Researcher: A threonine on a strand of our target, the FAS1 domain-containing protein from Nonlabens sp. YIK11, offers both its backbone and a packing surface to a 64-residue minibinder.

The target sequence is: MEYILSFLFVLTIANCGQQKYKQEVKNEPIQLSYENKVYEFLNSIYRHKETSPYNENVYINTNHNLNNSFQNTNKVLLVKLLQEAGSNRRFAISKKALNLNNWAREETNFVSSSFDQKRINLSHLIFKDPRNIVSMQTFNRAKIDGILFLDDFAVLNYPLLDGHVKHLTLFKKENVQYIRINMVTDPAMGTE

The starting binder is: MSLRRRLRRVLRSFGPSVRRSIRKIVRRGNFIYIFMARGYVFVVDRRGFLYALPRDRALARLRR

In silico complex, binder last:
Amino acid sequence: MEYILSFLFVLTIANCGQQKYKQEVKNEPIQLSYENKVYEFLNSIYRHKETSPYNENVYINTNHNLNNSFQNTNKVLLVKLLQEAGSNRRFAISKKALNLNNWAREETNFVSSSFDQKRINLSHLIFKDPRNIVSMQTFNRAKIDGILFLDDFAVLNYPLLDGHVKHLTLFKKENVQYIRINMVTDPAMGTE
Amino acid sequence: MSLRRRLRRVLRSFGPSVRRSIRKIVRRGNFIYIFMARGYVFVVDRRGFLYALPRDRALARLRR
């Protein structure tokens, strides 16, 4: 996606202001747009304090695997997630989103290997070292293995049971908030 | 969304072997607890998000 848009944008702008656009691109890190989307996404999906069944803060492993988000995501389950969403919402999934090549082309560069707590606007969502997650949320110590964006869709790859249960969730951004529209859950090896 | 509809969506998201491993389903307040064969419990919140919880912690909450 970004390469196609960047290619078209570069072709149309080349004649109008190369120096200005070069400086603008140079001063903005390539990873900034993905990182901004990630924090916007997390602030959106965890916005309701009562989303935790534990009646306590939501703790997430401060470390993540987002740089390899597409590579980390089981493709069979991803196809199932997207195809079944079309059936459940039947008009919500675009033909573009059903093509995994479009998801694979989206950049997922994240500069730090850990989340920055200052980017979270919610007092109840807390990034923690996994060794310090010992409350009712003992099974939430897995890293987030991926967050994928394509147009107004997002996929969260966040395994359950310390990584032993694959869990993919599909969201659609409606206005400024991400709304969950489907999920798939499958045991990893050895959890059955 | 109703509790029944939330449960149906969660159960449909499970593969067949995960569904066969379900031992007990308990509804308490706005949460659904899905007890699995292997000492853990899936919990569905009022928005439909899925979490995992140790069985002893789930039993402790349900006794209260």

Modeller: That is the target's Thr185. All structures and binding outcomes here are computed estimates, not measurements. Each round mutates the template, the best design so far, and only improvements carry forward.

Researcher: Binder Phe49 rests against the target's Ile45, Phe171 and Arg180. In which direction does F49P push binding?

Modeller: Downward, in the prediction, with no reliable placement. Proline probably removes aromatic packing and disturbs the binder's fourth strand.

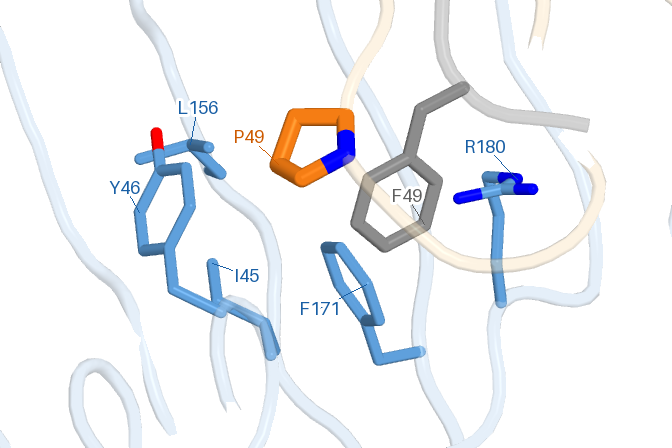
F49P near target Ile45, Phe171 and Arg180, with the old side chain gray, the new orange and target residues blue. Here and below, any dashes link polar atoms that lie close in one sampled model; the text follows the consensus of the predictions, so the two can differ.

Researcher: In R12P/L50V/L53R, binder Arg12 has no steady partner, Leu50 meets target Leu160, His167, Met183 and Thr185, and Leu53 grazes target Tyr54. Is this a stronger or weaker candidate?

Modeller: Weaker, as modelled, and its position is uncertain. Proline may break the first helix, or valine may underfill Leu50's space.

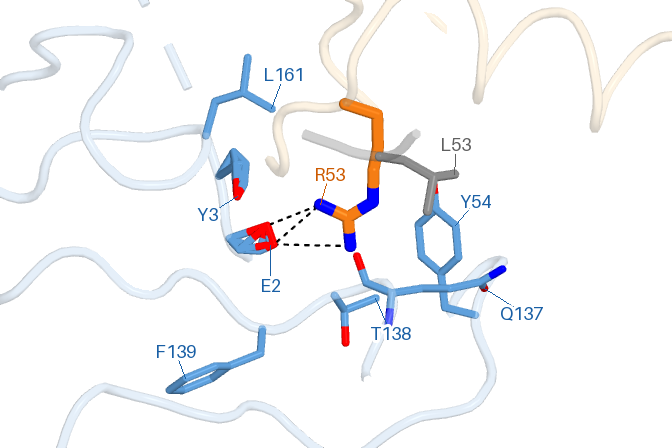
L53R near target Tyr54, Gln137 and Leu161.

Researcher: Suppose F49W enlarges the ring facing target Ile45, Phe171 and Arg180. Is the binder poorer?

Modeller: No, it is predicted to be better and becomes the template. Trp49 keeps the Ile45 and Phe171 contacts, perhaps covering that hydrophobic patch more fully. Elsewhere, binder Arg38 loses target Gly190 and Thr191.

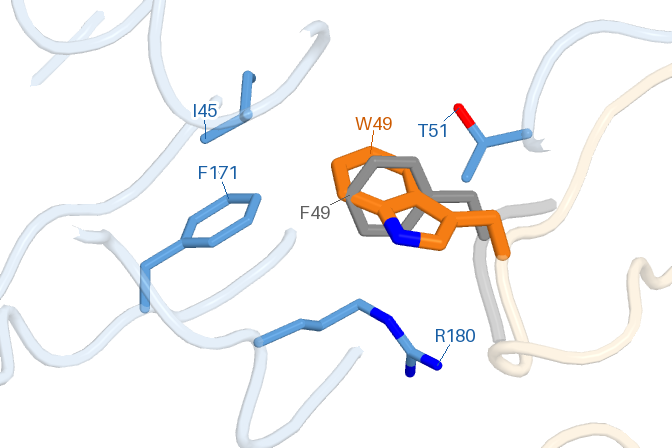
F49W near target Ile45, Phe171 and Arg180.

Researcher: Binder Arg61 lies against target Pro53 and Tyr54. Does R61K bring stronger binding?

Modeller: No, computed binding roughly matches the template, so arginine stays. Lysine retains Tyr54 and hydrogen-bonds to Pro53's backbone, suggesting either long, positive side chain serves.

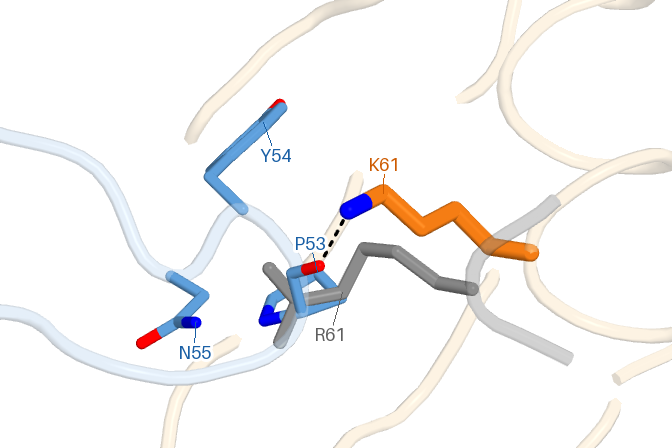
R61K near target Pro53 and Tyr54.

Researcher: Binder Val10 touches target Met183, and Arg47 meets target His48, Thr51 and Arg180. Binder Ala52 touches target Leu161, while Arg57 forms a salt bridge with target Glu56. Following V10M/R47Q/A52M/R57N, how does binding compare?

Modeller: It is predicted to be far worse, with no dependable arrangement. Losing the salt bridge or crowding Leu161 could contribute, but the effects cannot be separated.

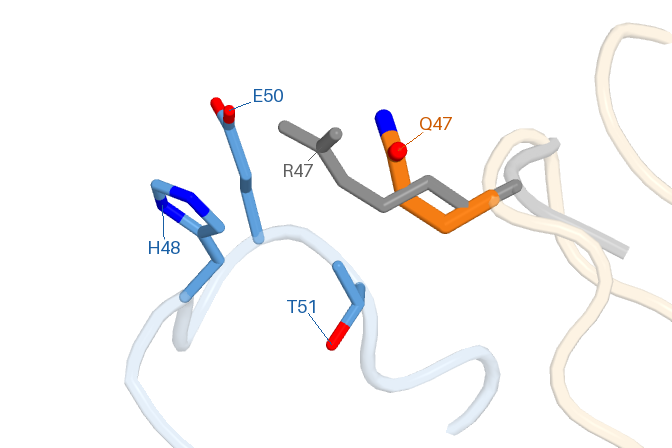
R47Q near target His48, Glu50 and Thr51.

Researcher: The binder's loop residue Arg38 now lacks a steady partner. Which way does R38K push binding?

Modeller: Nowhere much, by prediction, so the template stands. Lysine reaches target Thr191 and Glu192, but contact at the chain's end may be worth little.

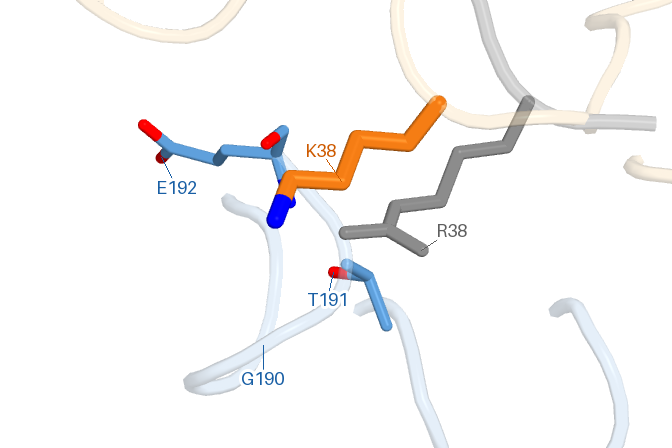
R38K near target Thr191 and Glu192.

Researcher: Binder Arg9 sits near the like-charged target Arg90, and Arg57 pairs with target Glu56. Binder Ser13 touches target Met183 and Val184 and bonds backbone to backbone with Thr185. Is R9I/S13T/R57V stronger or weaker?

Modeller: Far weaker, the prediction suggests, and it cannot be placed reliably. Branched threonine might strain the backbone pairing, and valine cannot keep the salt bridge.

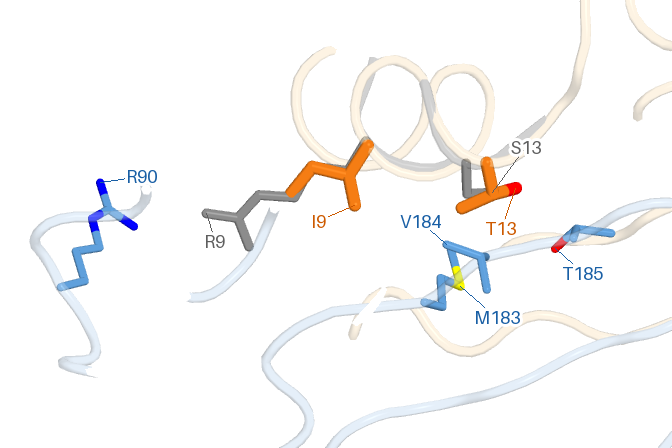
S13T and R9I near target Arg90, Met183 and Thr185.

Researcher: Binder Gly48 hydrogen-bonds through its backbone to target Arg180. Suppose G48T is present: is binding poorer?

Modeller: Yes, far poorer in the model, with no clear docking. The start of the fourth strand probably needs glycine's small size or unusual backbone angles.

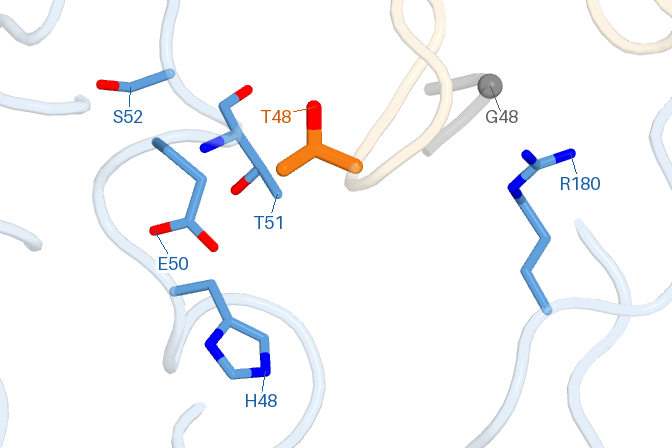
G48T near target His48, Thr51 and Arg180.

Researcher: Binder Phe31 brushes target Glu50 and Ser52, Tyr40 leans on target Leu161, and Arg47 meets target His48, Thr51 and Arg180. Does F31H/Y40I/R47S strengthen binding?

Modeller: No, predicted binding weakens and the geometry is unresolved. Shorter side chains at 40 and 47 may fall short of their partners.

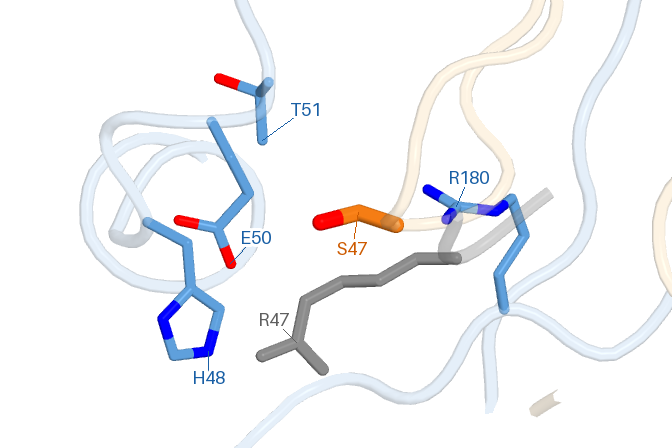
R47S near target His48, Thr51 and Arg180.

Researcher: Binder Val10, Asp45 and Leu53 touch target Met183, Thr51 and Tyr54 respectively, and Gly15 shares a backbone hydrogen bond with target Thr185. How does V10A/G15L/D45M/L53I compare with the template?

Modeller: It is expected to bind far better, and all four mutations carry forward. Leu15 trades that bond for packing against target Leu77, Lys80 and Asp186. Met45 lies along target Glu50, Ser52 and Pro53, Ile53 covers target Pro53 and Tyr54, and Ala10 only skims Met183.

Binder Ser13 also gains a hydrogen bond to Thr185, and Trp49 reaches target Tyr46. Added nonpolar packing plausibly helps, as might removing an acid near Glu50, but no single mutation can claim the credit.

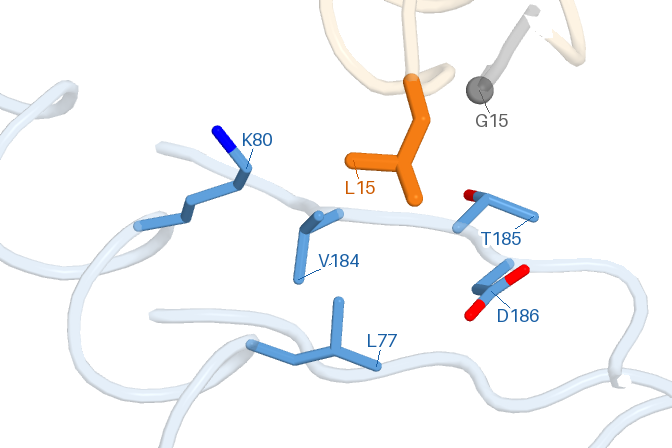
G15L near target Leu77, Lys80 and Asp186.

Researcher: Binder Pro16 has no lasting contact, Arg38 bonds to target Thr191's backbone, and Tyr51 covers target Ser52 and Pro53. Where does P16R/R38K/Y51S push binding?

Modeller: Sharply downward, as computed, and the binder docks differently. Arg16 and Lys38 find no steady partners, while Ser51 grazes target Gln137. R38K alone is neutral on the earlier template, so suspicion falls on losing the aromatic ring or the proline.

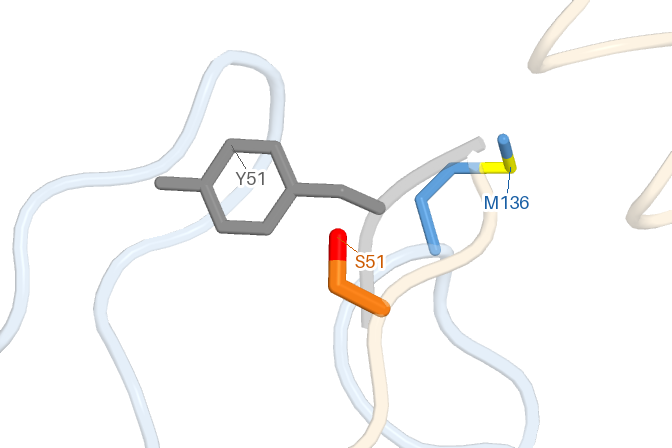
Y51S near target Met136.

Researcher: Consider R38A/Y40F/R46H/R57Q. Binder Arg38 and Arg46 hydrogen-bond to target Thr191 and Glu50 respectively, Tyr40 touches target Leu161, and Arg57 now meets target Tyr54 and Gln137. Stronger or weaker?

Modeller: Much weaker, by prediction, without a trustworthy placement. Replacing three arginines may cost reach and polar contacts, though the culprit is unclear.

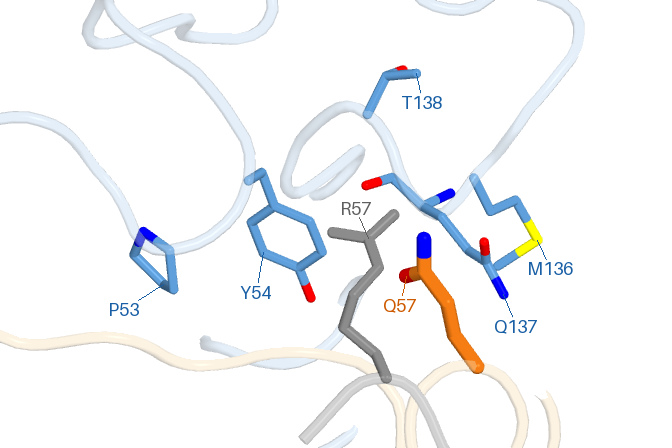
R57Q near target Tyr54 and Gln137.

Researcher: Binder Phe31 and Ala37 have no steady contacts here, while Arg38 holds target Thr191's backbone. With F31K/A37S/R38K present, is the binder poorer?

Modeller: No, modelled binding improves, making this the template. Lys38 rests against target Thr191 and Glu192, while Lys31 and Ser37 engage nothing consistently. Those Lys38 contacts bring no gain in the earlier round, so contacts alone do not explain this.

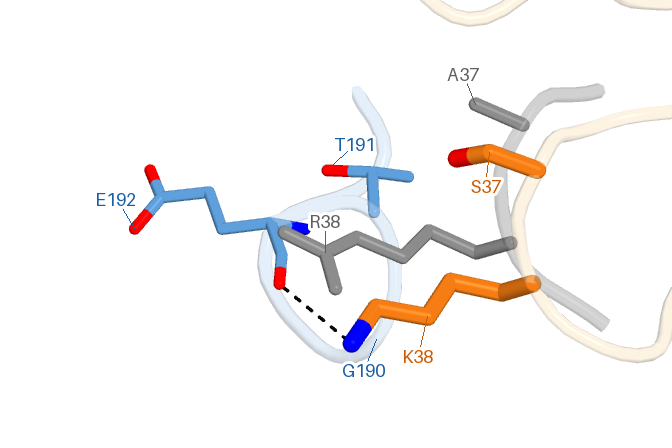
R38K and A37S near target Thr191 and Glu192.

Researcher: Binder Met45 and Tyr51 share target Ser52 and Pro53. Binder Trp49 covers target Ile45, Tyr46 and Phe171, and Ala52 meets target Leu160 and Leu161. Does M45T/W49F/Y51L/A52I bring stronger binding?

Modeller: No, expected binding falls steeply, leaving no credible complex. W49F undoes an earlier gain, and the other mutations may disturb neighbouring packing.

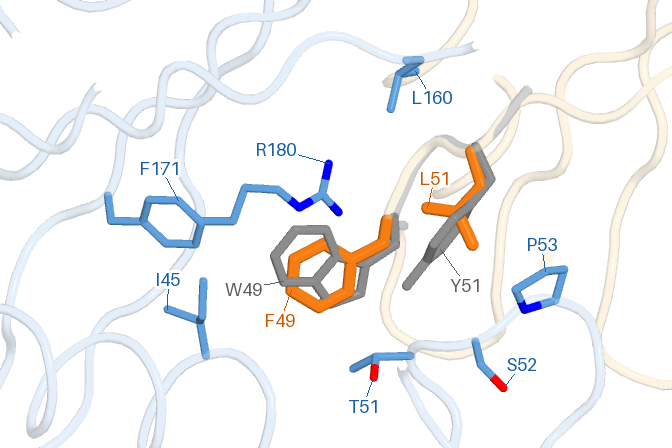
W49F and Y51L near target Ile45, Pro53 and Phe171.

Researcher: Binder Ser13 engages target Met183 through Thr185, Ser17 has no regular partner, and Arg47 meets target His48 and Arg180. Following S13Q/S17Q/R47Y, how does it compare?

Modeller: Its predicted binding is far worse, and its placement is doubtful. Glutamine may be too large beside Thr185, although that change is not isolated.

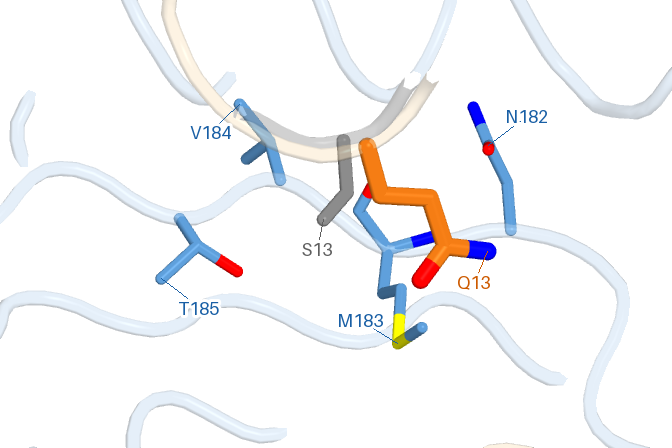
S13Q near target Met183, Val184 and Thr185.

Researcher: Binder Pro16 and Ser17 lack stable contacts, and Arg47 still meets target His48 and Arg180. In which direction does P16R/S17Q/R47Y push binding?

Modeller: Far downward, in the model. Tyr47 contacts target Ile45, Leu156, Thr169, Phe171 and Arg180, while Arg16 and Gln17 stay unengaged. The binder shifts, and its Ser13 loses its packing and the backbone bond to target Thr185. Tyrosine may be competing for Trp49's patch.

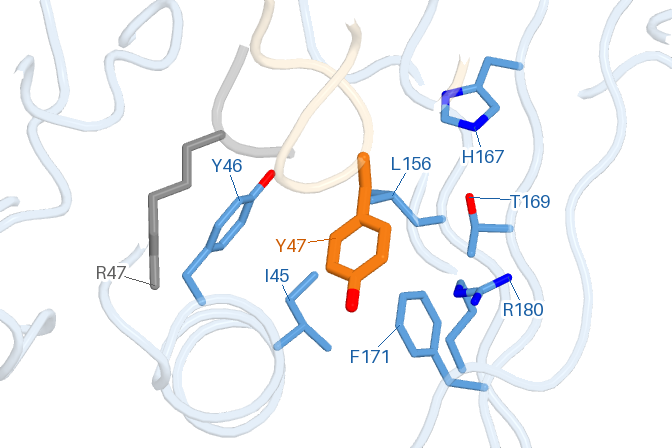
R47Y near target Ile45, Leu156, Phe171 and Arg180.

Researcher: Which design is best overall?

Modeller: The one combining F49W, V10A/G15L/D45M/L53I and F31K/A37S/R38K. It is predicted to bind far better than the start, with a confidently modelled interface.

Its sequence is: MSLRRRLRRALRSFLPSVRRSIRKIVRRGNKIYIFMSKGYVFVVMRRGWLYAIPRDRALARLRR

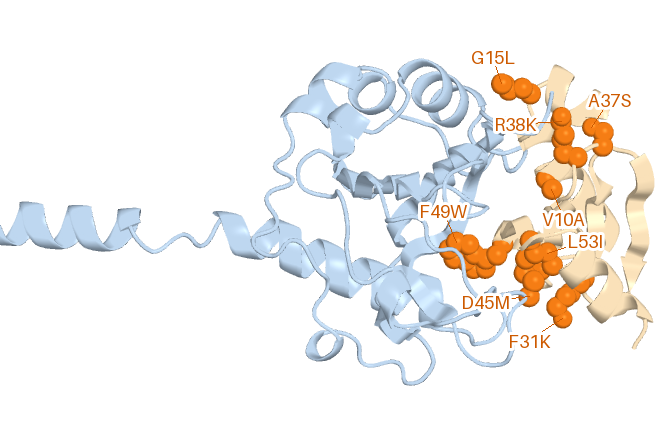
The final complex, with the target pale blue, the binder pale orange and side chains changed from the start as orange spheres.

Researcher: What does this target want from a binder?

Modeller: The predictions favor a largely hydrophobic fourth strand: Trp49 on target Ile45, Tyr46 and Phe171, Leu50 and small Ala52 by target Leu160, and Tyr51 and Ile53 around target Pro53. Alongside, aromatic binder Tyr40 and Phe42 cover target Leu161 and Leu160, and nonpolar Met45 and Leu15 extend the packing. Small, polar Ser13 on the binder holds target Thr185.

They disfavor proline at binder position 49 and threonine in place of Gly48. Enlarging Ser13, or replacing Pro16, Arg47, Tyr51 or Arg57, also looks risky, though that evidence comes only from combined mutations.